# Tuning a nanobody against a diguanylate cyclase

The target was a diguanylate cyclase from Pseudomonadota, possibly just one domain of it. These enzymes make the bacterial messenger cyclic di-GMP.

Target sequence: MLMIDVDHFKTINDEDGHEAGDRALRGLAQTLGQTVRATDLAGRWGGEEFLVICPETGPGGALTLAETLRGRVEGADFGLPRRVTVSIGVASSHAGIALDALLRDADAALYRAKAAGRNRVATTRPSAEPAG

Starting nanobody: QVQLAETGGGLVQPGGARTLSCAASESILNINLIGWYRQAPGKPRELVAEILGDFYAKYGDSLKGRFTISRDNAANTVNLQMNNLAPEDTALYYCNAKIYRRRDRWDYWGQGTQVTVSS

Here is the predicted structure of the unmutated complex.
């Protein structure tokens, strides 16, 4: 699962107008459609967030897809006065993981990508044991 | 705070069909994960079906193929079509909604609607 968020979306709306924000979202949606495989499912998750479900793709393939998407968005011309980038959180399921748990993992990964400076992919990582 | 109201329960003959409906007090467009769970007496609550956003549905392992979940955005409901019902499908069916905001999650449950499949 990829959780994708447009970097600085509020700034795009506030400084470039709501039509610019809508164009950024449409451009991202088009880039998603051109990047994902036929077996992948992509959809709007929130105002500036998108999800991709990769049922036929393992963790390495999901990471590769996420980096490809990030790079294509960074390099794309959306006809806007500023460059549009995305942050992406990648979470992978092992057999039996609930959608709720997968969503929480992807959101935590997305948060790490944003905290690290945006315009990047982050993955879930194993929980560290607490220091004794 | 989301209130969920289930309807459509009742008595059904084996092999029969039934549609459950869940009405939400908030627009289902604002609910990230919504679906159905069931609980038979003496058994743990189990997932029946749930919809992620408006594009991905997940079903419980033993229920795939007989049950279909769908959203009706105009009616603001989430519906569960149940086909080929058997006595083992007898349970209290609950609507569940999850809303995710940043790092917070809210989890809401309806009161449930009873489905009874008579032998």
């Amino acid at each position: 699962m990829l959780m994708i968020d447009v970097d600085h979306f509020k700034t795009i709306n506030d400084e470039d107008g709501h039509e610019a924000g809508d164009r950024a979202l449409r451009g991202l949606a088009q880039t998603l459609g051109q990047t994902v495989r036929a077996t992948d499912l992509a959809g709007r998750w929130g105002g500036e967030e998108f999800l991709v479900i990769c049922p036929e793709t393992g963790p390495g393939g999901a990471l590769t897809l996420a980096e490809t998407l990030r790079g294509r968005v960074e390099g794309a011309d959306f006809g806007l006065p500023r460059r549009v980038t995305v942050s992406i959180g990648v979470a992978s399921s092992h057999a039996g993981i609930a959608l709720d748990a997968l969503l929480r993992d992807a959101d935590a990964a997305l948060y790490r990508a944003k905290a690290a400076g945006r315009n990047r992919v982050a993955t879930t990582r194993p929980s560290a044991e607490p220091a004794g | 705070q989301v209130q969920l109201a289930e309807t459509g329960g009742g008595l059904v003959q084996p092999g029969g069909a039934r549609t459950l409906s869940c009405a939400a007090s908030e627009s289902i467009l604002n609910i990230n994960l919504i679906g159905w769970y069931r609980q038979a007496p003496g058994k743990p609550r189990e997932l029946v079906a749930e919809i992620l956003g408006d594009f991905y549905a997940k079903y419980g392992d033993s229920l795939k193929g007989r049950f279909t979940i769908s959203r009706d955005n105009a009616a603001n409901t989430v519906n569960l079509q149940m086909n080929n019902l058997a006595p083992e499908d007898t349970a209290l069916y609950y609507c569940n909604a999850k809303i995710y905001r940043r790092r917070d999650r809210w989890d809401y449950w309806g009161q449930g609607t009873q489905v009874t499949v008579s032998s």

The site combined a largely hydrophobic patch (the target's Leu41, Gly43, Trp45, Leu51 and Ile53) with a helix carrying Leu99, Asp100, Leu103 and Arg104. Numbering runs sequentially along each chain, without an antibody scheme.

Every structure and binding verdict here was computed, not measured. Each round was compared with the parent sequence, meaning the best design so far.

## Round 1: E50D

According to the structural model, E50D decreased binding. Glu50 in CDR2 had rested against the target's Leu99, and the variant had no reliable pose. Aspartate keeps the charge but is shorter, so reach may have mattered.

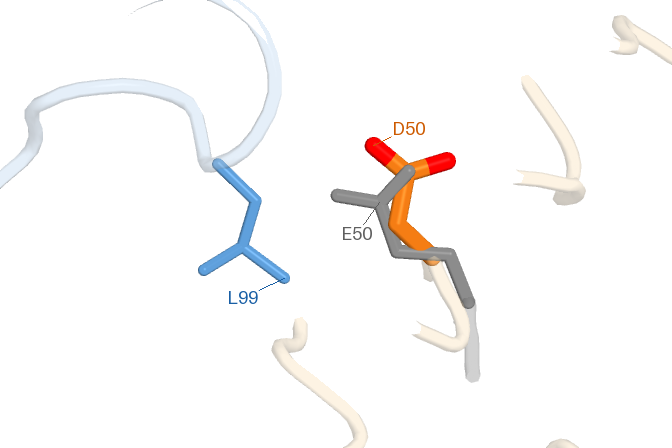
E50D beside the target's Leu99, with the old side chain gray, the new one orange and target residues blue. Only one of the repeated predictions is pictured each time, with dashes for its possible hydrogen bonds; the discussion ignores those that don't recur across predictions.

## Round 2: F55L

With F55L applied, binding was presumably maintained. Like the CDR2 phenylalanine, leucine touched the target's Gly43 and Leu51, and it added Ala42. An aromatic ring looked optional, but the parent sequence stayed.

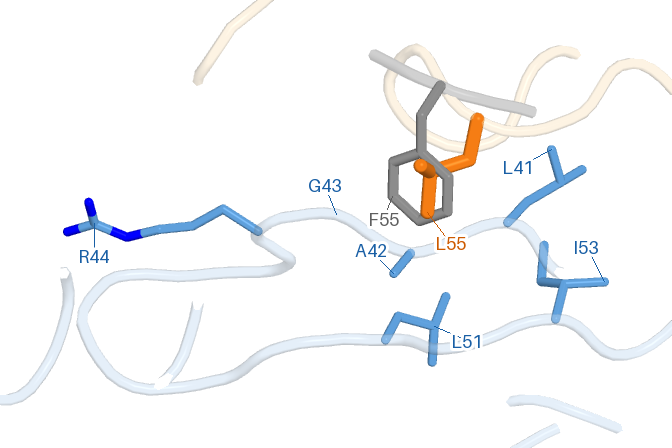
F55L near the target's Ala42, Gly43 and Leu51.

## Round 3: N32M

I'd call N32M a predicted loser. Asn32 in CDR1 had lain against the target's Trp45. Methionine often suits tryptophan, but this complex was too uncertain to show why it fared worse.

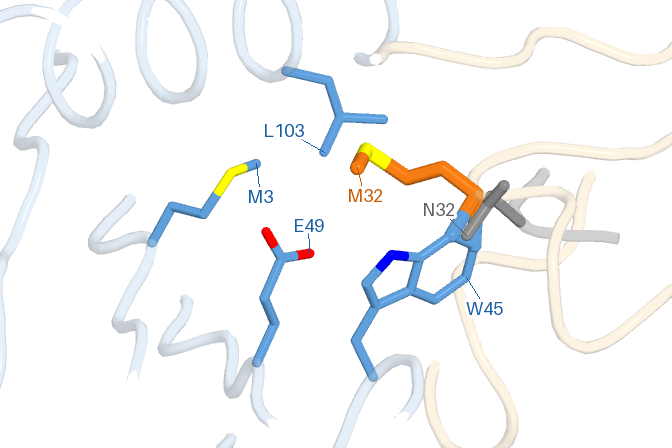
N32M near the target's Trp45 and Leu103.

## Round 4: R105Q

R105Q shifted predicted binding unfavorably. Arg105 in CDR3 had formed a salt bridge with the target's Asp100, despite sitting near the like-charged Arg104. No dependable pose emerged, but neutral glutamine cannot form a salt bridge, which may explain the drop.

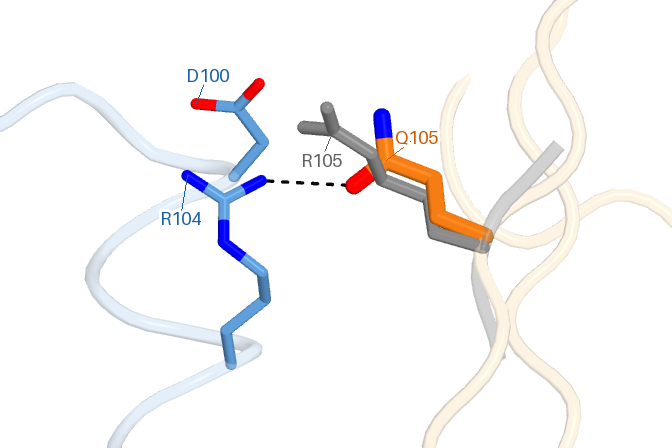
R105Q near the target's Asp100 and Arg104.

## Round 5: N32L/F55T/K58V

With N32L/F55T/K58V installed, the nanobody was expected to be an inferior binder. It could not be placed confidently. Valine cannot make the side-chain hydrogen bond from CDR2's Lys58 to the target's Ile97 backbone, and threonine offers less hydrophobic surface than phenylalanine. Neither effect was separable from the change beside the target's Trp45.

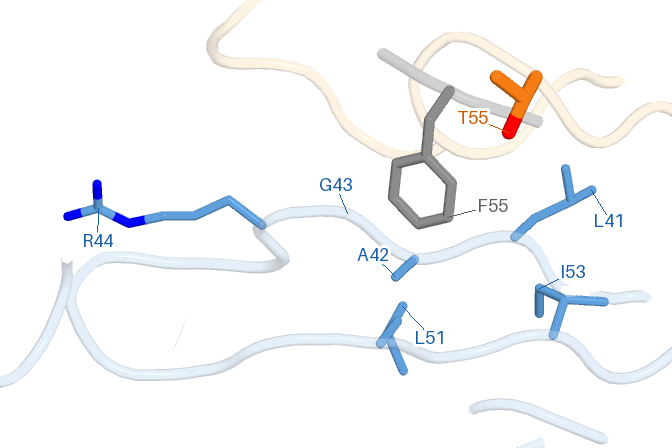
F55T near the target's Gly43 and Leu51.

## Round 6: N32Y/Y100F/R103D

The model had N32Y/Y100F/R103D decreasing binding. Its pose was unresolved. The mutations enlarged a neighbor of the target's Trp45, removed the CDR3 hydroxyl that bonded to its Asp100, and put an acid near its Asp107. Any could have contributed.

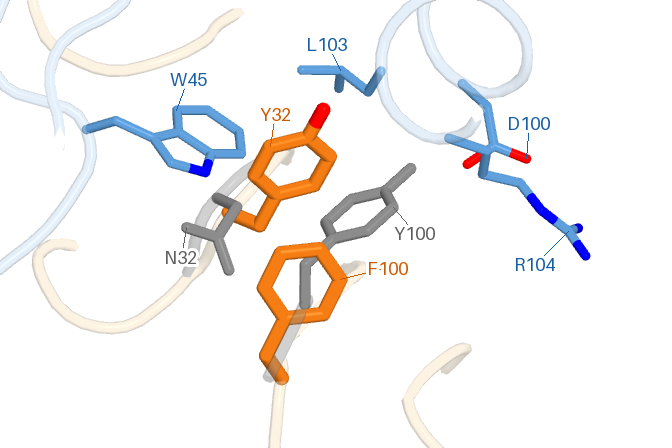
Y100F and N32Y, overlaid on the parent's pose, near the target's Trp45, Asp100 and Leu103.

## Round 7: L52E

With L52E applied, binding was presumably reduced. Leu52 in CDR2 had nestled among the target's Trp45, Leu51, Ile53 and Leu103. There was no trustworthy new pose, but burying a carboxylate in such greasy surroundings is usually costly.

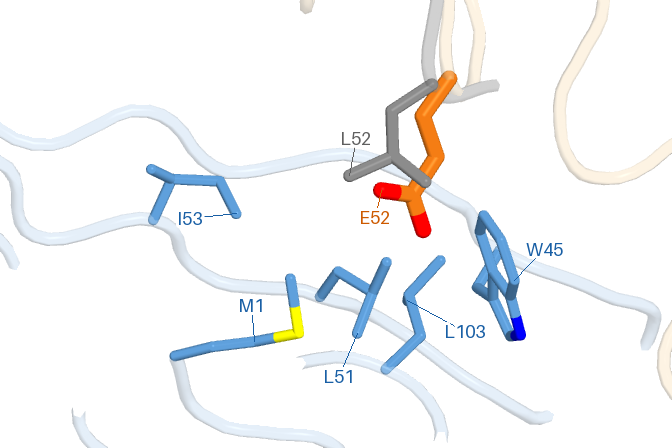
L52E, overlaid on the parent's pose, among the target's Trp45, Leu51, Ile53 and Leu103.

## Round 8: E50P

I'd count E50P as a loser in the prediction. The model found no convincing complex. Proline, like aspartate, probably lacked glutamate's reach toward the target's Leu99, and it also constrains the backbone.

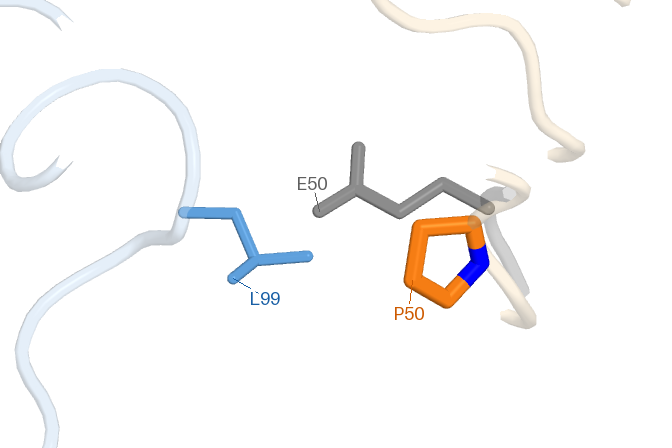
E50P, overlaid on the parent's pose, beside the target's Leu99.

## Round 9: L52F/G53A/R102S

L52F/G53A/R102S moved predicted binding in the wrong direction. The binder's Gly53 and Arg102 had only grazed the target's Trp45 and Asp107, respectively, whereas Leu52 was closely surrounded. I'd suspect crowding by phenylalanine, though the uncertain pose could not confirm it.

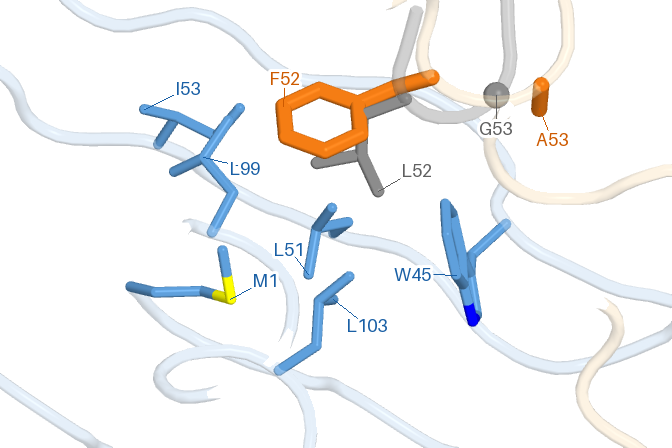
L52F and G53A near the target's Trp45, Leu51 and Ile53.

## Round 10: R105N

With R105N installed, the model expected a weaker binder. The pose was again unreliable. As with glutamine, a neutral amide could form a salt bridge with neither Asp100 nor Arg104 on the target.

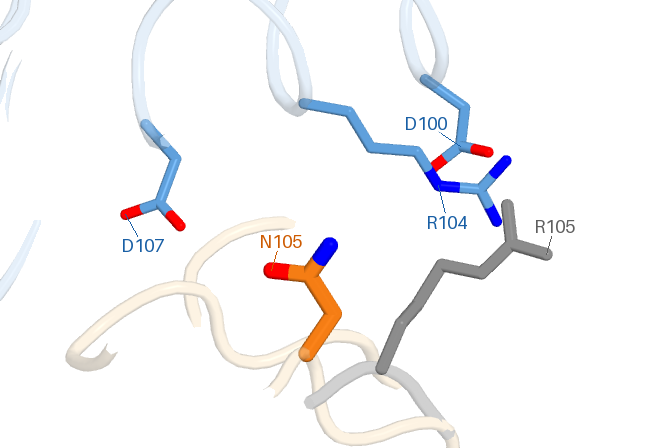
R105N near the target's Asp100, Arg104 and Asp107.

## Round 11: R103L

According to the model, R103L lowered binding. Arg103 in CDR3 had only brushed the target's Asp107 and Tyr111, and the variant lacked a credible pose. Such light contacts do not explain the loss.

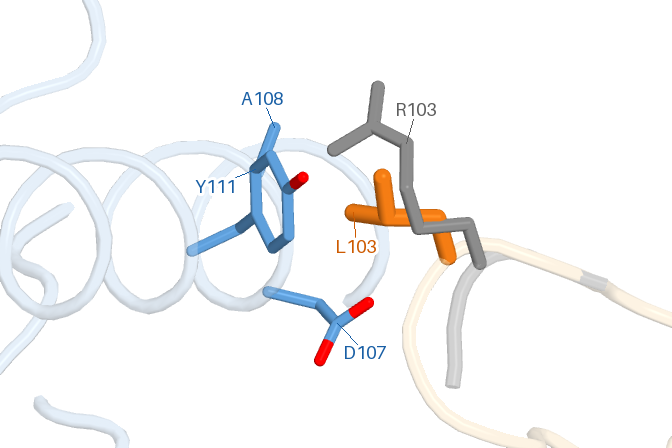
R103L near the target's Asp107 and Tyr111.

## Round 12: L33N/R103Y/R105W

With L33N/R103Y/R105W applied, binding presumably fell. Leu33 in CDR1 had leaned on the target's Leu99 and Asp100. Making it polar while stripping positive charge from CDR3 left no clear pose and no single culprit.

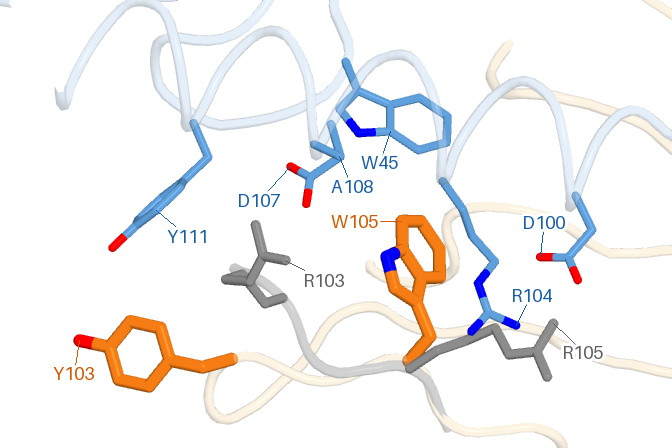
R105W and R103Y, overlaid on the parent's pose, near the target's Asp100, Arg104, Asp107 and Tyr111.

## Round 13: G53M

I'd call G53M a predicted winner. Where the CDR2 glycine had scarcely reached the target's Trp45, methionine packed against it, probably by laying its flexible, nonpolar side chain over the ring. The binder's Phe55 also traded the target's Leu51 for Leu41. This became the parent sequence.

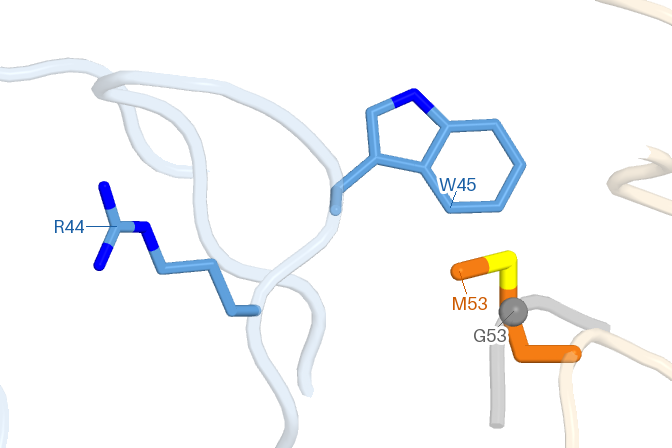
G53M beside the target's Arg44 and Trp45.

## Round 14: R102S

R102S left predicted binding about where it was. Arginine and serine alike only skimmed the target's Asp107, suggesting that this CDR3 position contributed little. The mutation was not kept.

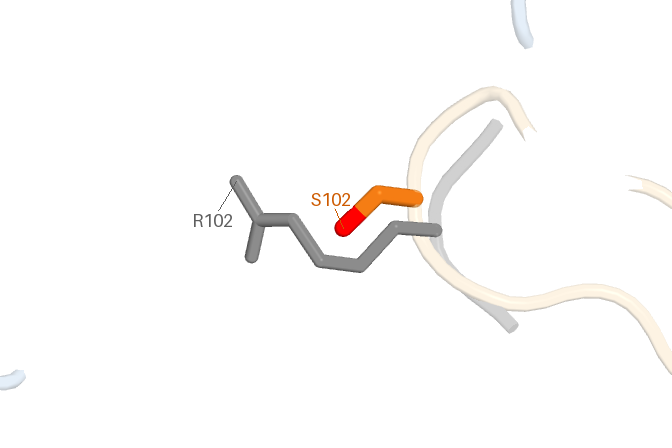
R102S, with no target residue close enough to draw.

## Round 15: L52F/Y100F/R105F

With L52F/Y100F/R105F installed, the nanobody was predicted to be a far poorer binder. No pose was convincing. The mutations removed both the hydrogen bond and the salt bridge to the target's Asp100, and brought a bulkier residue against its Trp45, Leu51 and Ile53. Their individual costs were not resolved.

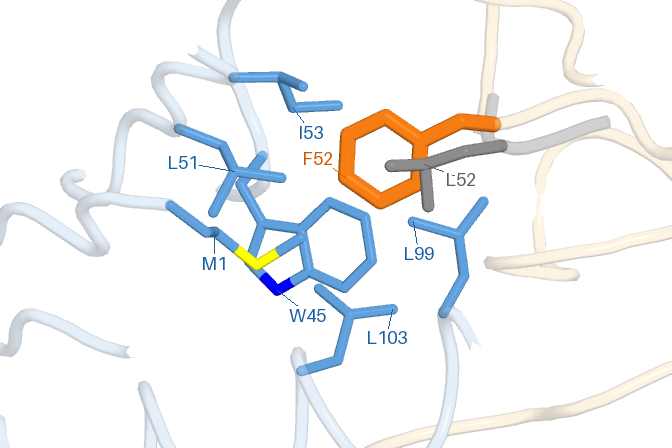
L52F among the target's Trp45, Leu51 and Ile53.

## Round 16: K58N

According to the structural model, K58N increased binding. In this parent, Lys58 touched the target's Leu99 but no longer bonded to the Ile97 backbone. Asparagine restored that hydrogen bond and kept the Leu99 contact.

The binder's framework Leu47 also met the target's Ala98, and Leu52 reached its Leu99, so the shorter side chain may have allowed a closer fit. K58N was carried forward.

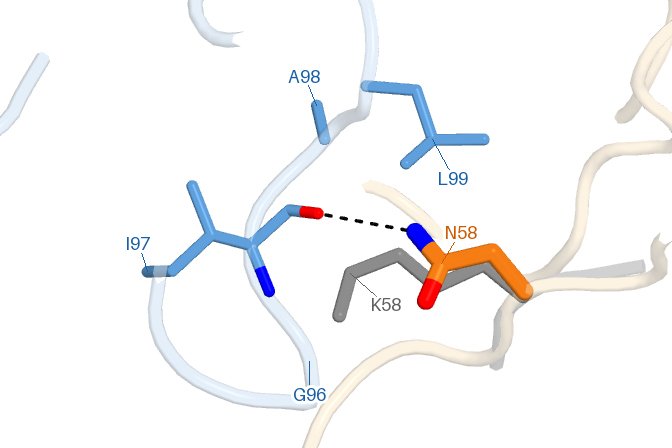
K58N beside the target's Ile97, Ala98 and Leu99.

## Round 17: F55L/Y100F/R105E

With F55L/Y100F/R105E applied, binding was presumably enhanced. The binder's Leu55 kept the target's Gly43 and exchanged Leu41 for Ala42. Phe100 gave up tyrosine's hydrogen bond but packed against the target's Trp45, Asp100 and Leu103.

Glu105 reversed the earlier electrostatics, forming a salt bridge with the target's Arg104 while sitting near the like-charged Asp100. That aspartate gained a salt bridge from the binder's Lys98, and the binder's Tyr56 picked up the target's Pro55.

Pairing both target charges is an appealing explanation, but no mutation could be credited alone. All three entered the parent sequence.

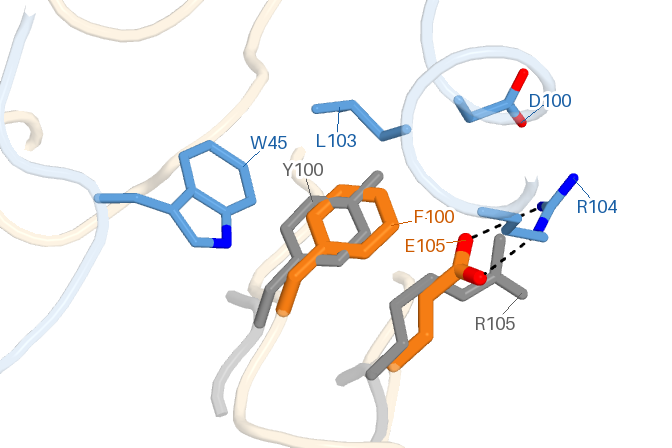
Y100F and R105E near the target's Trp45, Asp100, Leu103 and Arg104.

## Round 18: Y56R

I'd call Y56R a heavy loser for predicted binding. Tyr56 in CDR2 had covered the target's Leu41, Ile53, Pro55 and Leu99. The variant had no dependable pose, probably because a flexible, charged arginine was a poor replacement for a ring on that nonpolar surface.

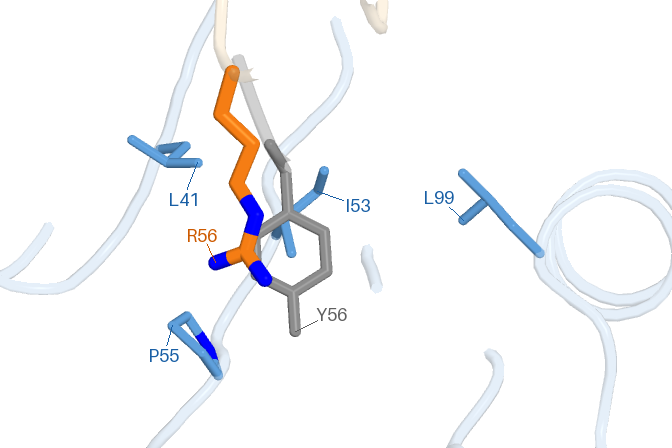
Y56R near the target's Leu41, Ile53, Pro55 and Leu99.

## The best design

The best design came from round 17 and carried G53M/F55L/K58N/Y100F/R105E. Its predicted binding was far better than the start's, although confidence in the interface was only moderate.

Final sequence: QVQLAETGGGLVQPGGARTLSCAASESILNINLIGWYRQAPGKPRELVAEILMDLYANYGDSLKGRFTISRDNAANTVNLQMNNLAPEDTALYYCNAKIFRRRDEWDYWGQGTQVTVSS

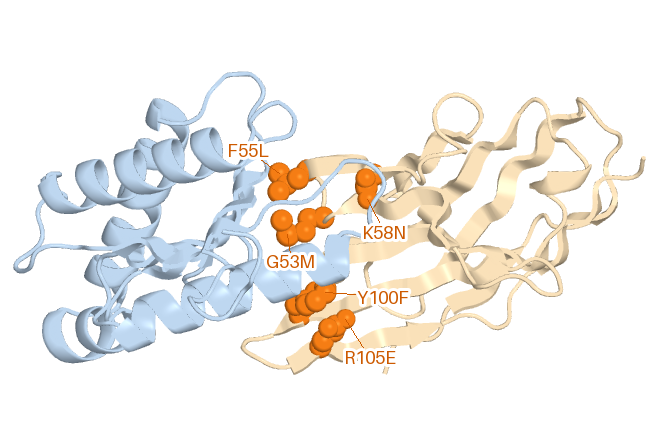
The final complex, with the target pale blue, the binder pale orange and side chains differing from the start as orange spheres.

## What this target wants

The predictions favored a largely hydrophobic CDR2: leucine at binder position 52 in the nonpolar patch, methionine at 53 against the target's Trp45, and tyrosine at 56 over its Leu41, Ile53 and Leu99. Position 55 accepted leucine or phenylalanine. Along the target's Ile97 to Leu99, the binder's Asn58 and Glu50 supplied hydrogen bonds to the backbone, with Leu33 packing nearby.

In CDR3, the favored arrangement had an aromatic residue at 100, Lys98 paired with the target's Asp100, and Glu105 paired with its Arg104. Position 102 tolerated serine.

The models argued against charge at binder positions 52 and 56, shorter residues at 50, and neutral amides at 105. Asn32 and Arg103 were best left alone, for unclear reasons, and phenylalanine at 52 appeared only in losing combinations.